# Substitutions in a minibinder against a tail fiber protein

Target, a tail fiber protein: MSLILQDTYGRPPTGDFLLHIYRRGKLIEVIDEKNLIVDNSKLIHARLLGGDVTNRSVTQIGFGTNPAPPTGGNTALTGAFVKLIDTVSYPATNQVRFAFSLGTAEANGMAISEFGLLTAGNMLYARKVRSAPLNKESDLTFAGTWTINF

Starting minibinder, 66 residues: NNEDLKEMMELLIFLAENIRILIEQLRQSGGGEESEQLIAQLISLIEQFAEQAELAIEEYEEQQQQ

The site was a patch of target strands and adjoining loops, with two binder helices laid across it. Helix 1 ran from target Lys26 and Leu27, past Tyr22 and the small residues Ala99, Ala143 and Gly144, to Thr87. Helix 2 returned from target Leu84, Ile85 and Asp86, past Ser101 and Thr104, to Arg24 and Lys26.

All structures and effects were computed rather than measured, with outcomes drawn from comparisons of predicted interfaces. Each mutant was made from, and compared with, the template, meaning the best binder up to that point. All substitutions were in the binder.

## 1. Gln41Lys

Gln41Lys improved predicted binding and entered the template. On helix 2, the glutamine had rested against target Leu84 and hydrogen-bonded to the Ile85 backbone. Lysine kept both contacts and also reached target Asp86, whose negative charge probably suited it, although no salt bridge was seen.

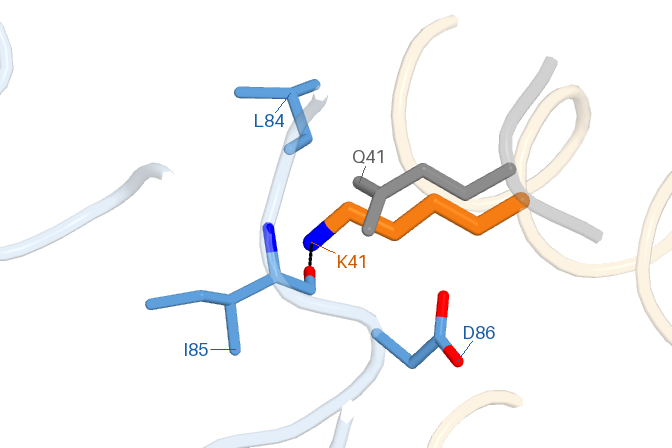
Gln41Lys beside target Leu84, Ile85 and Asp86, with the old side chain gray, the new one orange and target residues blue. Only one of the repeated predictions is pictured each time, with dashes for its possible hydrogen bonds; the text goes by what most predictions agree on, which may be fewer bonds.

## 2. Lys41Ile + Leu45Arg

With Lys41Ile + Leu45Arg, the modelled interface deteriorated sharply, and the pair was dropped. Lys41 had spanned target Leu84 to Asp86, and Leu45 had lain against Asp86, but the mutant could not be placed reliably. Moving the positive charge one turn along helix 2 may have spoiled the fit at either position.

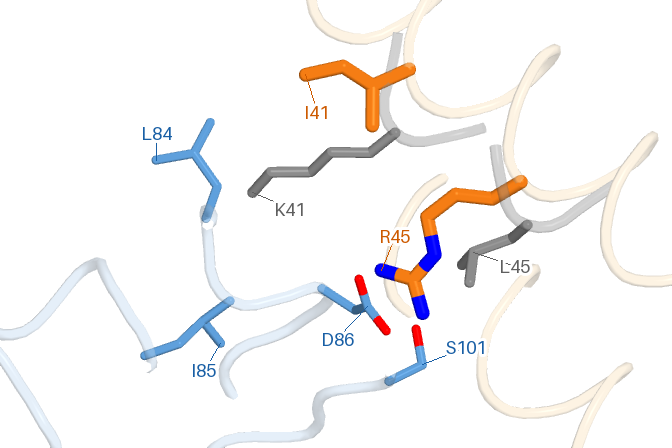
Lys41Ile + Leu45Arg laid onto the template's pose, with target Leu84, Ile85, Asp86 and Ser101.

## 3. Leu11Trp

Leu11Trp was predicted to be very harmful and was not kept. The helix 1 leucine had made a hydrophobic contact with target Tyr22, whereas the mutant had no dependable binding mode. The double ring of tryptophan was probably too large for this space.

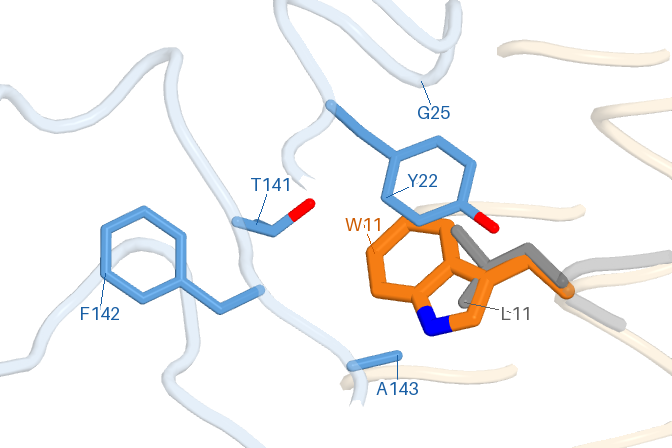
Leu11Trp with target Tyr22, Gly25 and Thr141 to Ala143.

## 4. Phe14Trp

Phe14Trp left predicted binding essentially unchanged, so phenylalanine stayed. Its ring, on helix 1, covered target Ala99, Ala143 and Gly144. Tryptophan kept the alanines but not the glycine, and binder Glu59 stopped packing against target Lys26. These small target residues seemed to leave room for a larger ring without rewarding it.

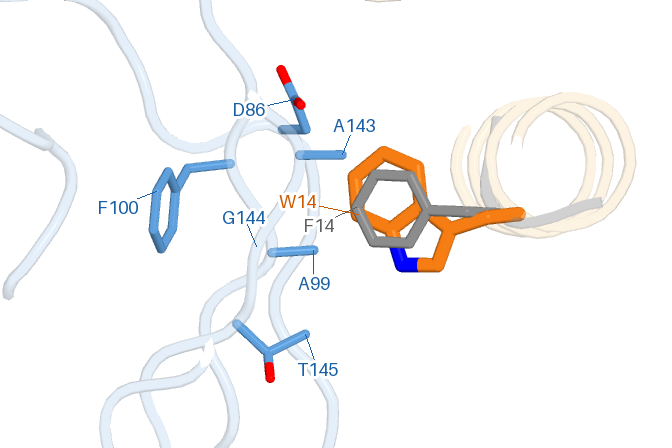
Phe14Trp with target residues including Ala99, Ala143 and Gly144.

## 5. Gln52Asn

Gln52Asn reduced predicted binding and was discarded. The helix 2 glutamine had grazed target Gly25 and Thr141, while asparagine only brushed Gly25. Binder Gln37 meanwhile settled against target Leu84. A shorter reach for the amide may have mattered, though such faint contacts explained little.

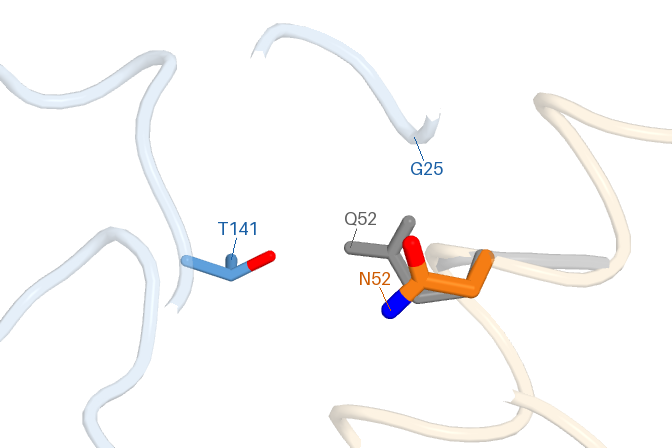
Gln52Asn near target Gly25 and Thr141.

## 6. Leu11Ala + Asn18Thr

Leu11Ala + Asn18Thr greatly reduced predicted binding, and the template stood. Alanine still met target Tyr22, as leucine had. Asn18 had both packed against and hydrogen-bonded to target Thr87, but threonine only skimmed Asp86 and Thr87. Binder Gln52 gained packing and a backbone hydrogen bond at target Gly25. The missing Thr87 bond, the smaller hydrophobic side chain at position 11, or both could account for the loss.

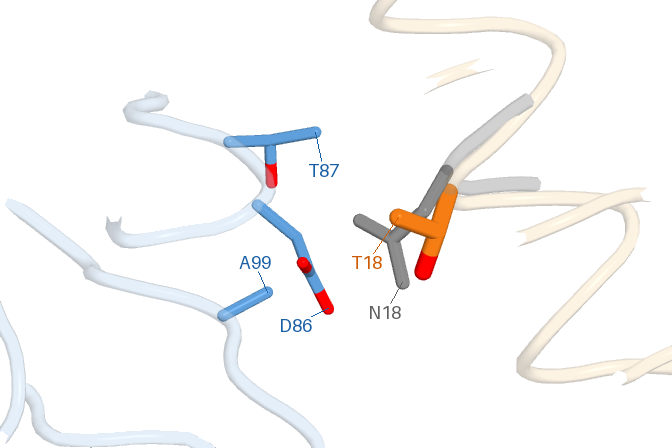
Asn18Thr with target Asp86, Thr87 and Ala99.

## 7. Leu11Ile + Gln37Asn

The modelled interface of Leu11Ile + Gln37Asn deteriorated severely, and neither substitution was retained. Leu11 had leaned on target Tyr22, and Gln37 on helix 2 had lightly touched target Leu84. The mutant's placement was too uncertain to assign contacts. Isoleucine branches closer to the backbone than leucine and may have fitted poorly, but it was not tested alone.

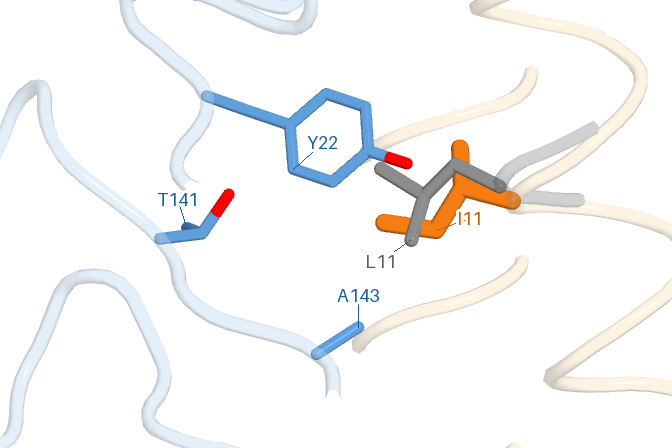
Leu11Ile with target Tyr22, Thr141 and Ala143.

## 8. Met8Phe

Met8Phe was predicted to be strongly harmful, so methionine remained. It had lain from helix 1 against Gly25 in a target loop, and with phenylalanine no convincing complex emerged. A flexible chain can plausibly follow the exposed backbone of a glycine where a rigid ring cannot.

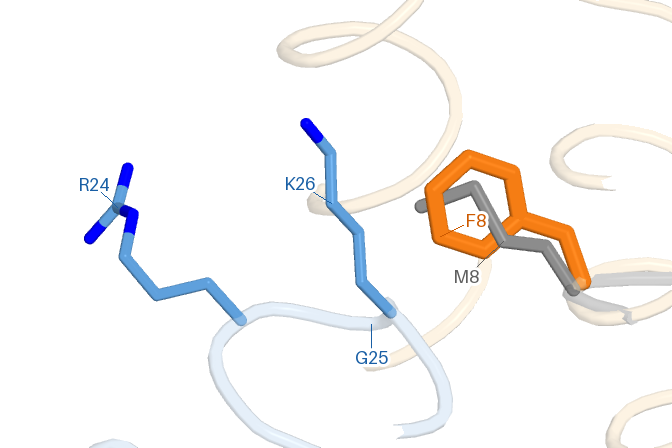
Met8Phe beside target Arg24, Gly25 and Lys26.

## 9. Leu45His + Glu59Pro

Predicted binding was much reduced by Leu45His + Glu59Pro, which was set aside. Leu45 had contacted target Asp86, and Glu59 had formed a salt bridge with target Lys26. The mutant took up no reliable position. Proline removed that charge and may have distorted helix 2, but the histidine could also have contributed.

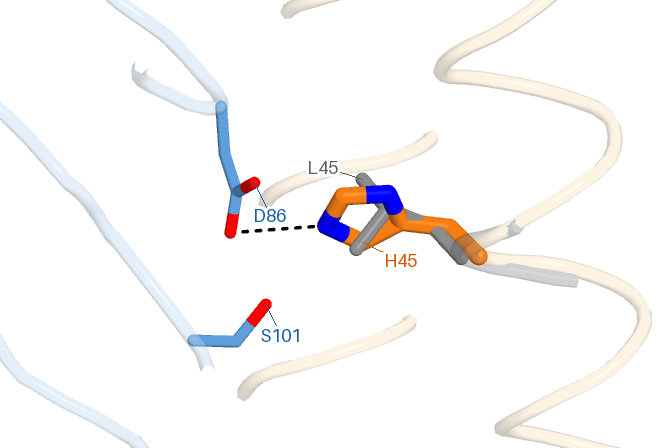
Leu45His near target Asp86 and Ser101.

## 10. Leu55Trp

With Leu55Trp the modelled interface improved, and this mutant became the template. The helix 2 leucine had touched only target Arg24, whereas tryptophan spread over Arg24, Gly25 and Thr104. Its broad ring probably helped by bridging two target loops and offering the arginine an aromatic surface. Binder Gln52 also gained packing and a backbone hydrogen bond at target Gly25, and binder Phe14 traded target Gly144 for Thr145.

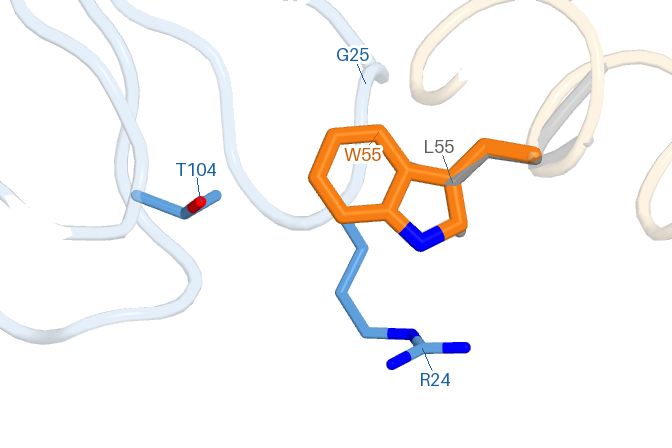
Leu55Trp with target Arg24, Gly25 and Thr104.

## 11. Phe14Asn + Gln52Thr

Phe14Asn + Gln52Thr was predicted to be highly harmful and went no further. Phe14 had covered target Ala143 and Thr145, and Gln52 had bonded to the backbone of target Gly25. Neither replacement held a lasting contact, although binder Asp4 gained one with target Lys26. Each helix thus lost an attachment, and this mutant alone could not show which mattered more.

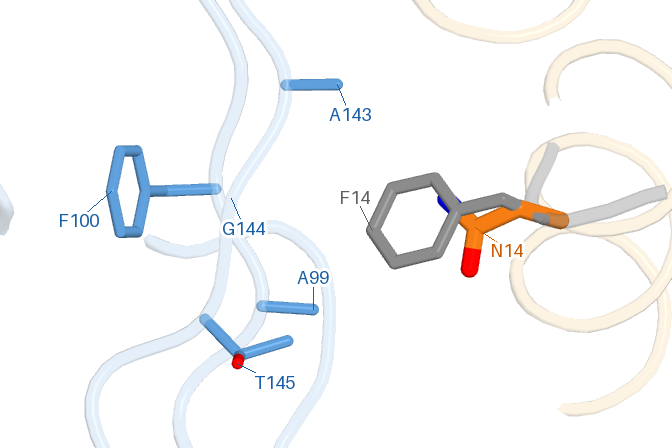
Phe14Asn with target Ala99, Phe100 and Ala143 to Thr145.

## 12. Ser35Ala

Ser35Ala was predicted to be harmless but brought no gain, and it was not adopted. Neither side chain at this helix 2 position engaged the target consistently, which probably explains why the hydroxyl was dispensable.

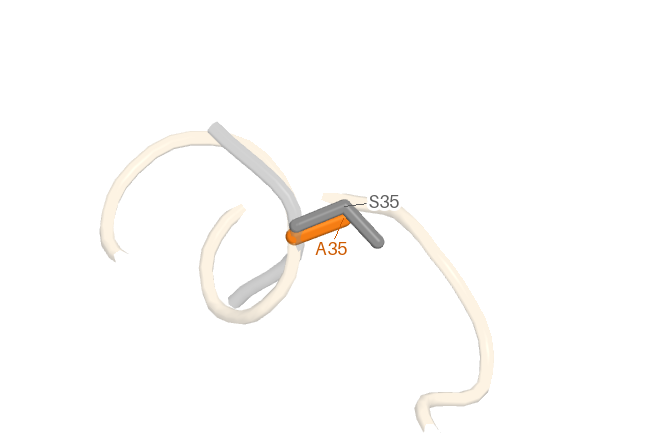
Ser35Ala, with no target residue close enough to be drawn.

## 13. Glu7Asn + Ser44Asn

Glu7Asn + Ser44Asn improved predicted binding, and both were carried forward. On helix 1, Asn7 rested on target Leu27 as glutamate had. On helix 2, Ser44 had lacked a stable partner, whereas the longer asparagine hydrogen-bonded to target Lys83 and Glu106. An amide can both accept and donate hydrogen bonds, which suits such a pair, but neither substitution was tested separately.

Elsewhere, binder Asp4, Gln48 and Trp55 gained packing against target Lys26, Gly103 and Asp139, respectively. Binder Phe14 lost its packing against target Thr145, as did binder Gln52 against target Gly25.

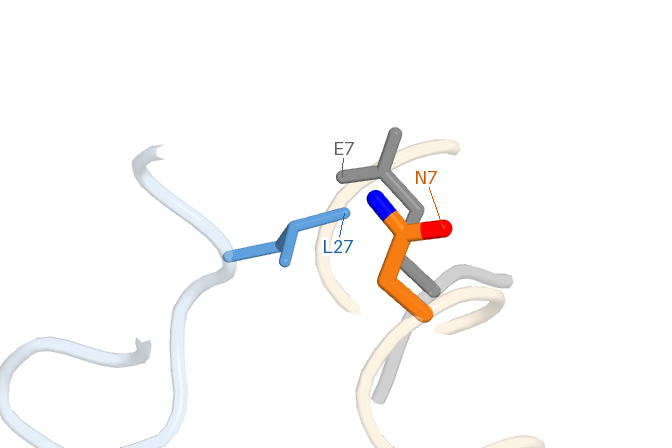
Glu7Asn beside target Leu27.

## 14. Met8Glu + Ile21Leu

Under Met8Glu + Ile21Leu the modelled interface deteriorated, and the pair was rejected. Met8 had lain along target Gly25 and Lys26, which glutamate scarcely reached despite the lysine's opposite charge. Further along helix 1, leucine kept isoleucine's contact with target Thr87. Lost packing at position 8 was therefore the likelier cause.

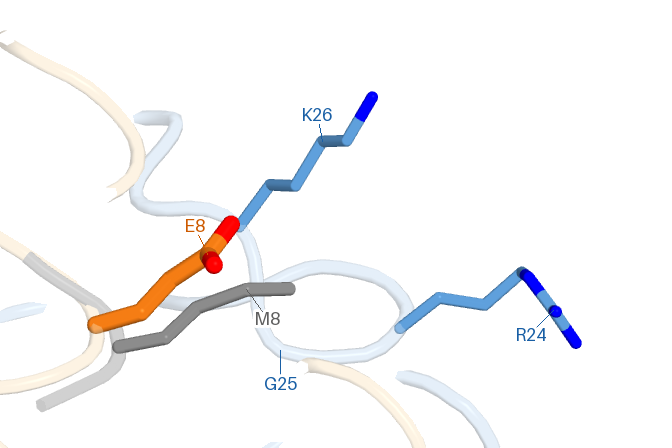
Met8Glu with target Arg24, Gly25 and Lys26.

## 15. Leu11Phe + Glu59Tyr

Predicted binding was about unchanged by Leu11Phe + Glu59Tyr, so the template was retained. Phenylalanine kept target Tyr22 and added Thr141 and Ala143. Tyrosine still lay against target Lys26 but could not form glutamate's salt bridge. Binder Asp4 gained a bridge to that lysine, while binder Glu58 lost its bridge to target Arg24. Gains and losses may have cancelled.

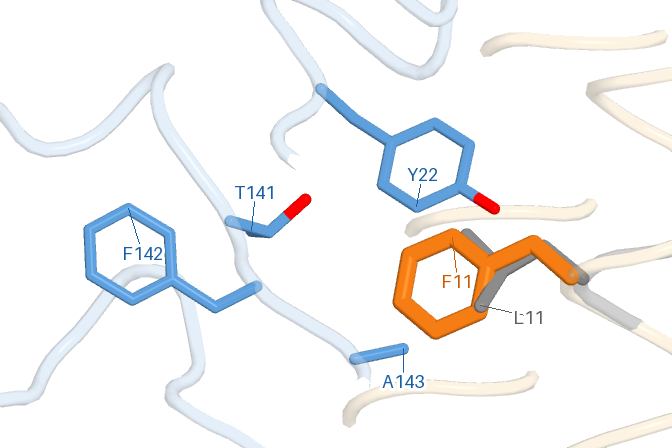
Leu11Phe with target Tyr22 and Thr141 to Ala143.

## 16. Ile21Val

Ile21Val made no appreciable difference to the modelled interface and was not taken up. Both residues touched target Thr87, suggesting that the extra carbon of isoleucine added little there.

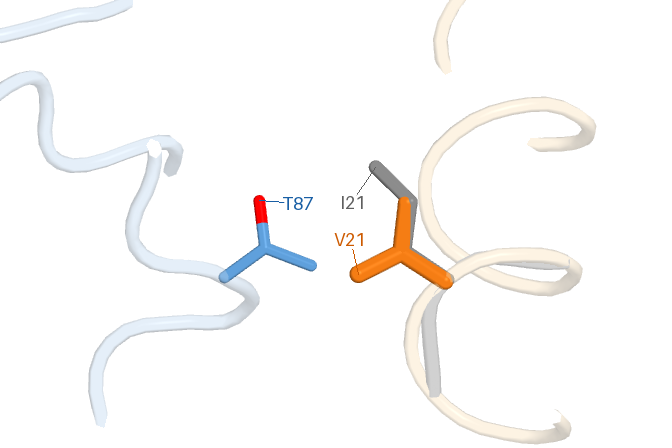
Ile21Val beside target Thr87.

## 17. Phe14Asn

On its own, Phe14Asn was predicted to be roughly neutral, and the template kept phenylalanine. Asparagine gave up the ring's contacts with target Ala99, Ala143 and Gly144. Binder Gln52 regained packing against target Gly25, and binder Trp55 lost target Asp139. The contacts did not explain this tolerance. The result pointed to Gln52Thr, or the combination, as the problem in mutant 11, although the template had since changed.

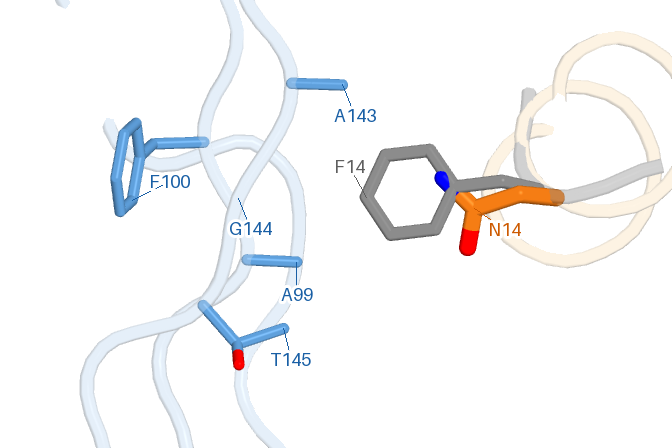
Phe14Asn with target residues including Ala99, Ala143 and Gly144.

## 18. Met8Glu + Phe14Trp

Met8Glu + Phe14Trp reduced predicted binding and was not kept. Glutamate again only grazed target Gly25 and Lys26, where methionine had packed, and tryptophan held target Ala99 and Ala143 but not Gly144. Binder Asp4 and Trp55 lost packing against target Lys26 and Asp139, respectively. Since Phe14Trp alone had been neutral on an earlier template, Met8Glu was the more probable cause.

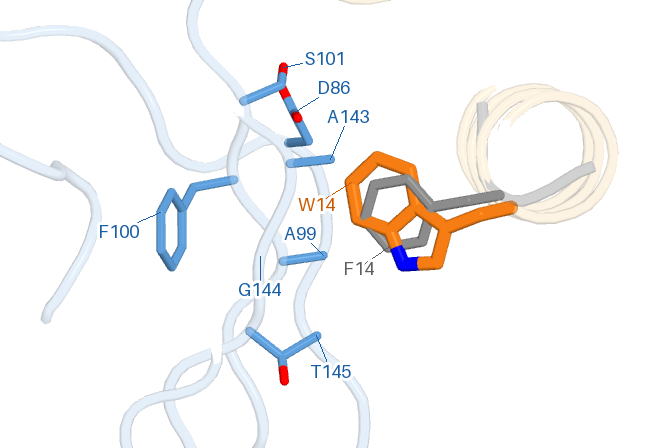
Phe14Trp with target Asp86, Ala99 to Ser101 and Ala143 to Thr145.

## The final design

Mutant 13 was the best overall, carrying Glu7Asn + Gln41Lys + Ser44Asn + Leu55Trp. Its predicted binding was greatly improved over the start, and its interface was modelled with confidence.

Final sequence: NNEDLKNMMELLIFLAENIRILIEQLRQSGGGEESEQLIAKLINLIEQFAEQAEWAIEEYEEQQQQ

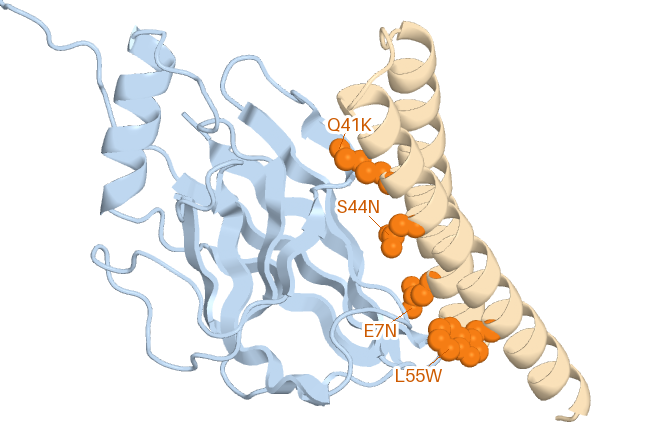
The whole final complex, with the target pale blue, the binder pale orange and side chains that differ from the start as orange spheres.

## What this target wants from a binder

On helix 2, the predictions favored lysine at position 41, alongside target Leu84 to Asp86, and tryptophan at 55, across target Arg24, Gly25 and Thr104. Each helped as a single substitution. Asparagine at 44, between target Lys83 and Glu106, was favored together with asparagine at 7. Glutamine at 52, which hydrogen-bonded to target Thr141 in the final model, was preferred to shorter polar residues. Binder Gln48 and Glu51 supplied further hydrogen bonds, and binder Glu58 and Glu59 paired with target Arg24 and Lys26, though none of these was tested alone.

On helix 1, the predictions favored a flexible, nonpolar methionine at 8 against target Gly25 and Lys26, and leucine at 11 against target Tyr22, where phenylalanine was tolerated in a pair. Asparagine at 18, bonded to target Thr87, also appeared worth keeping. Positions 14, 21 and 35 were more forgiving, even though the first two touched the target.

The clearest things to avoid were tryptophan at 11, phenylalanine at 8 and asparagine at 52, and probably glutamate at 8. The predictions also strongly disfavored the pairs that put alanine or isoleucine at 11 or threonine at 52, and those that replaced binder Leu45 while removing Lys41 or placing proline in helix 2.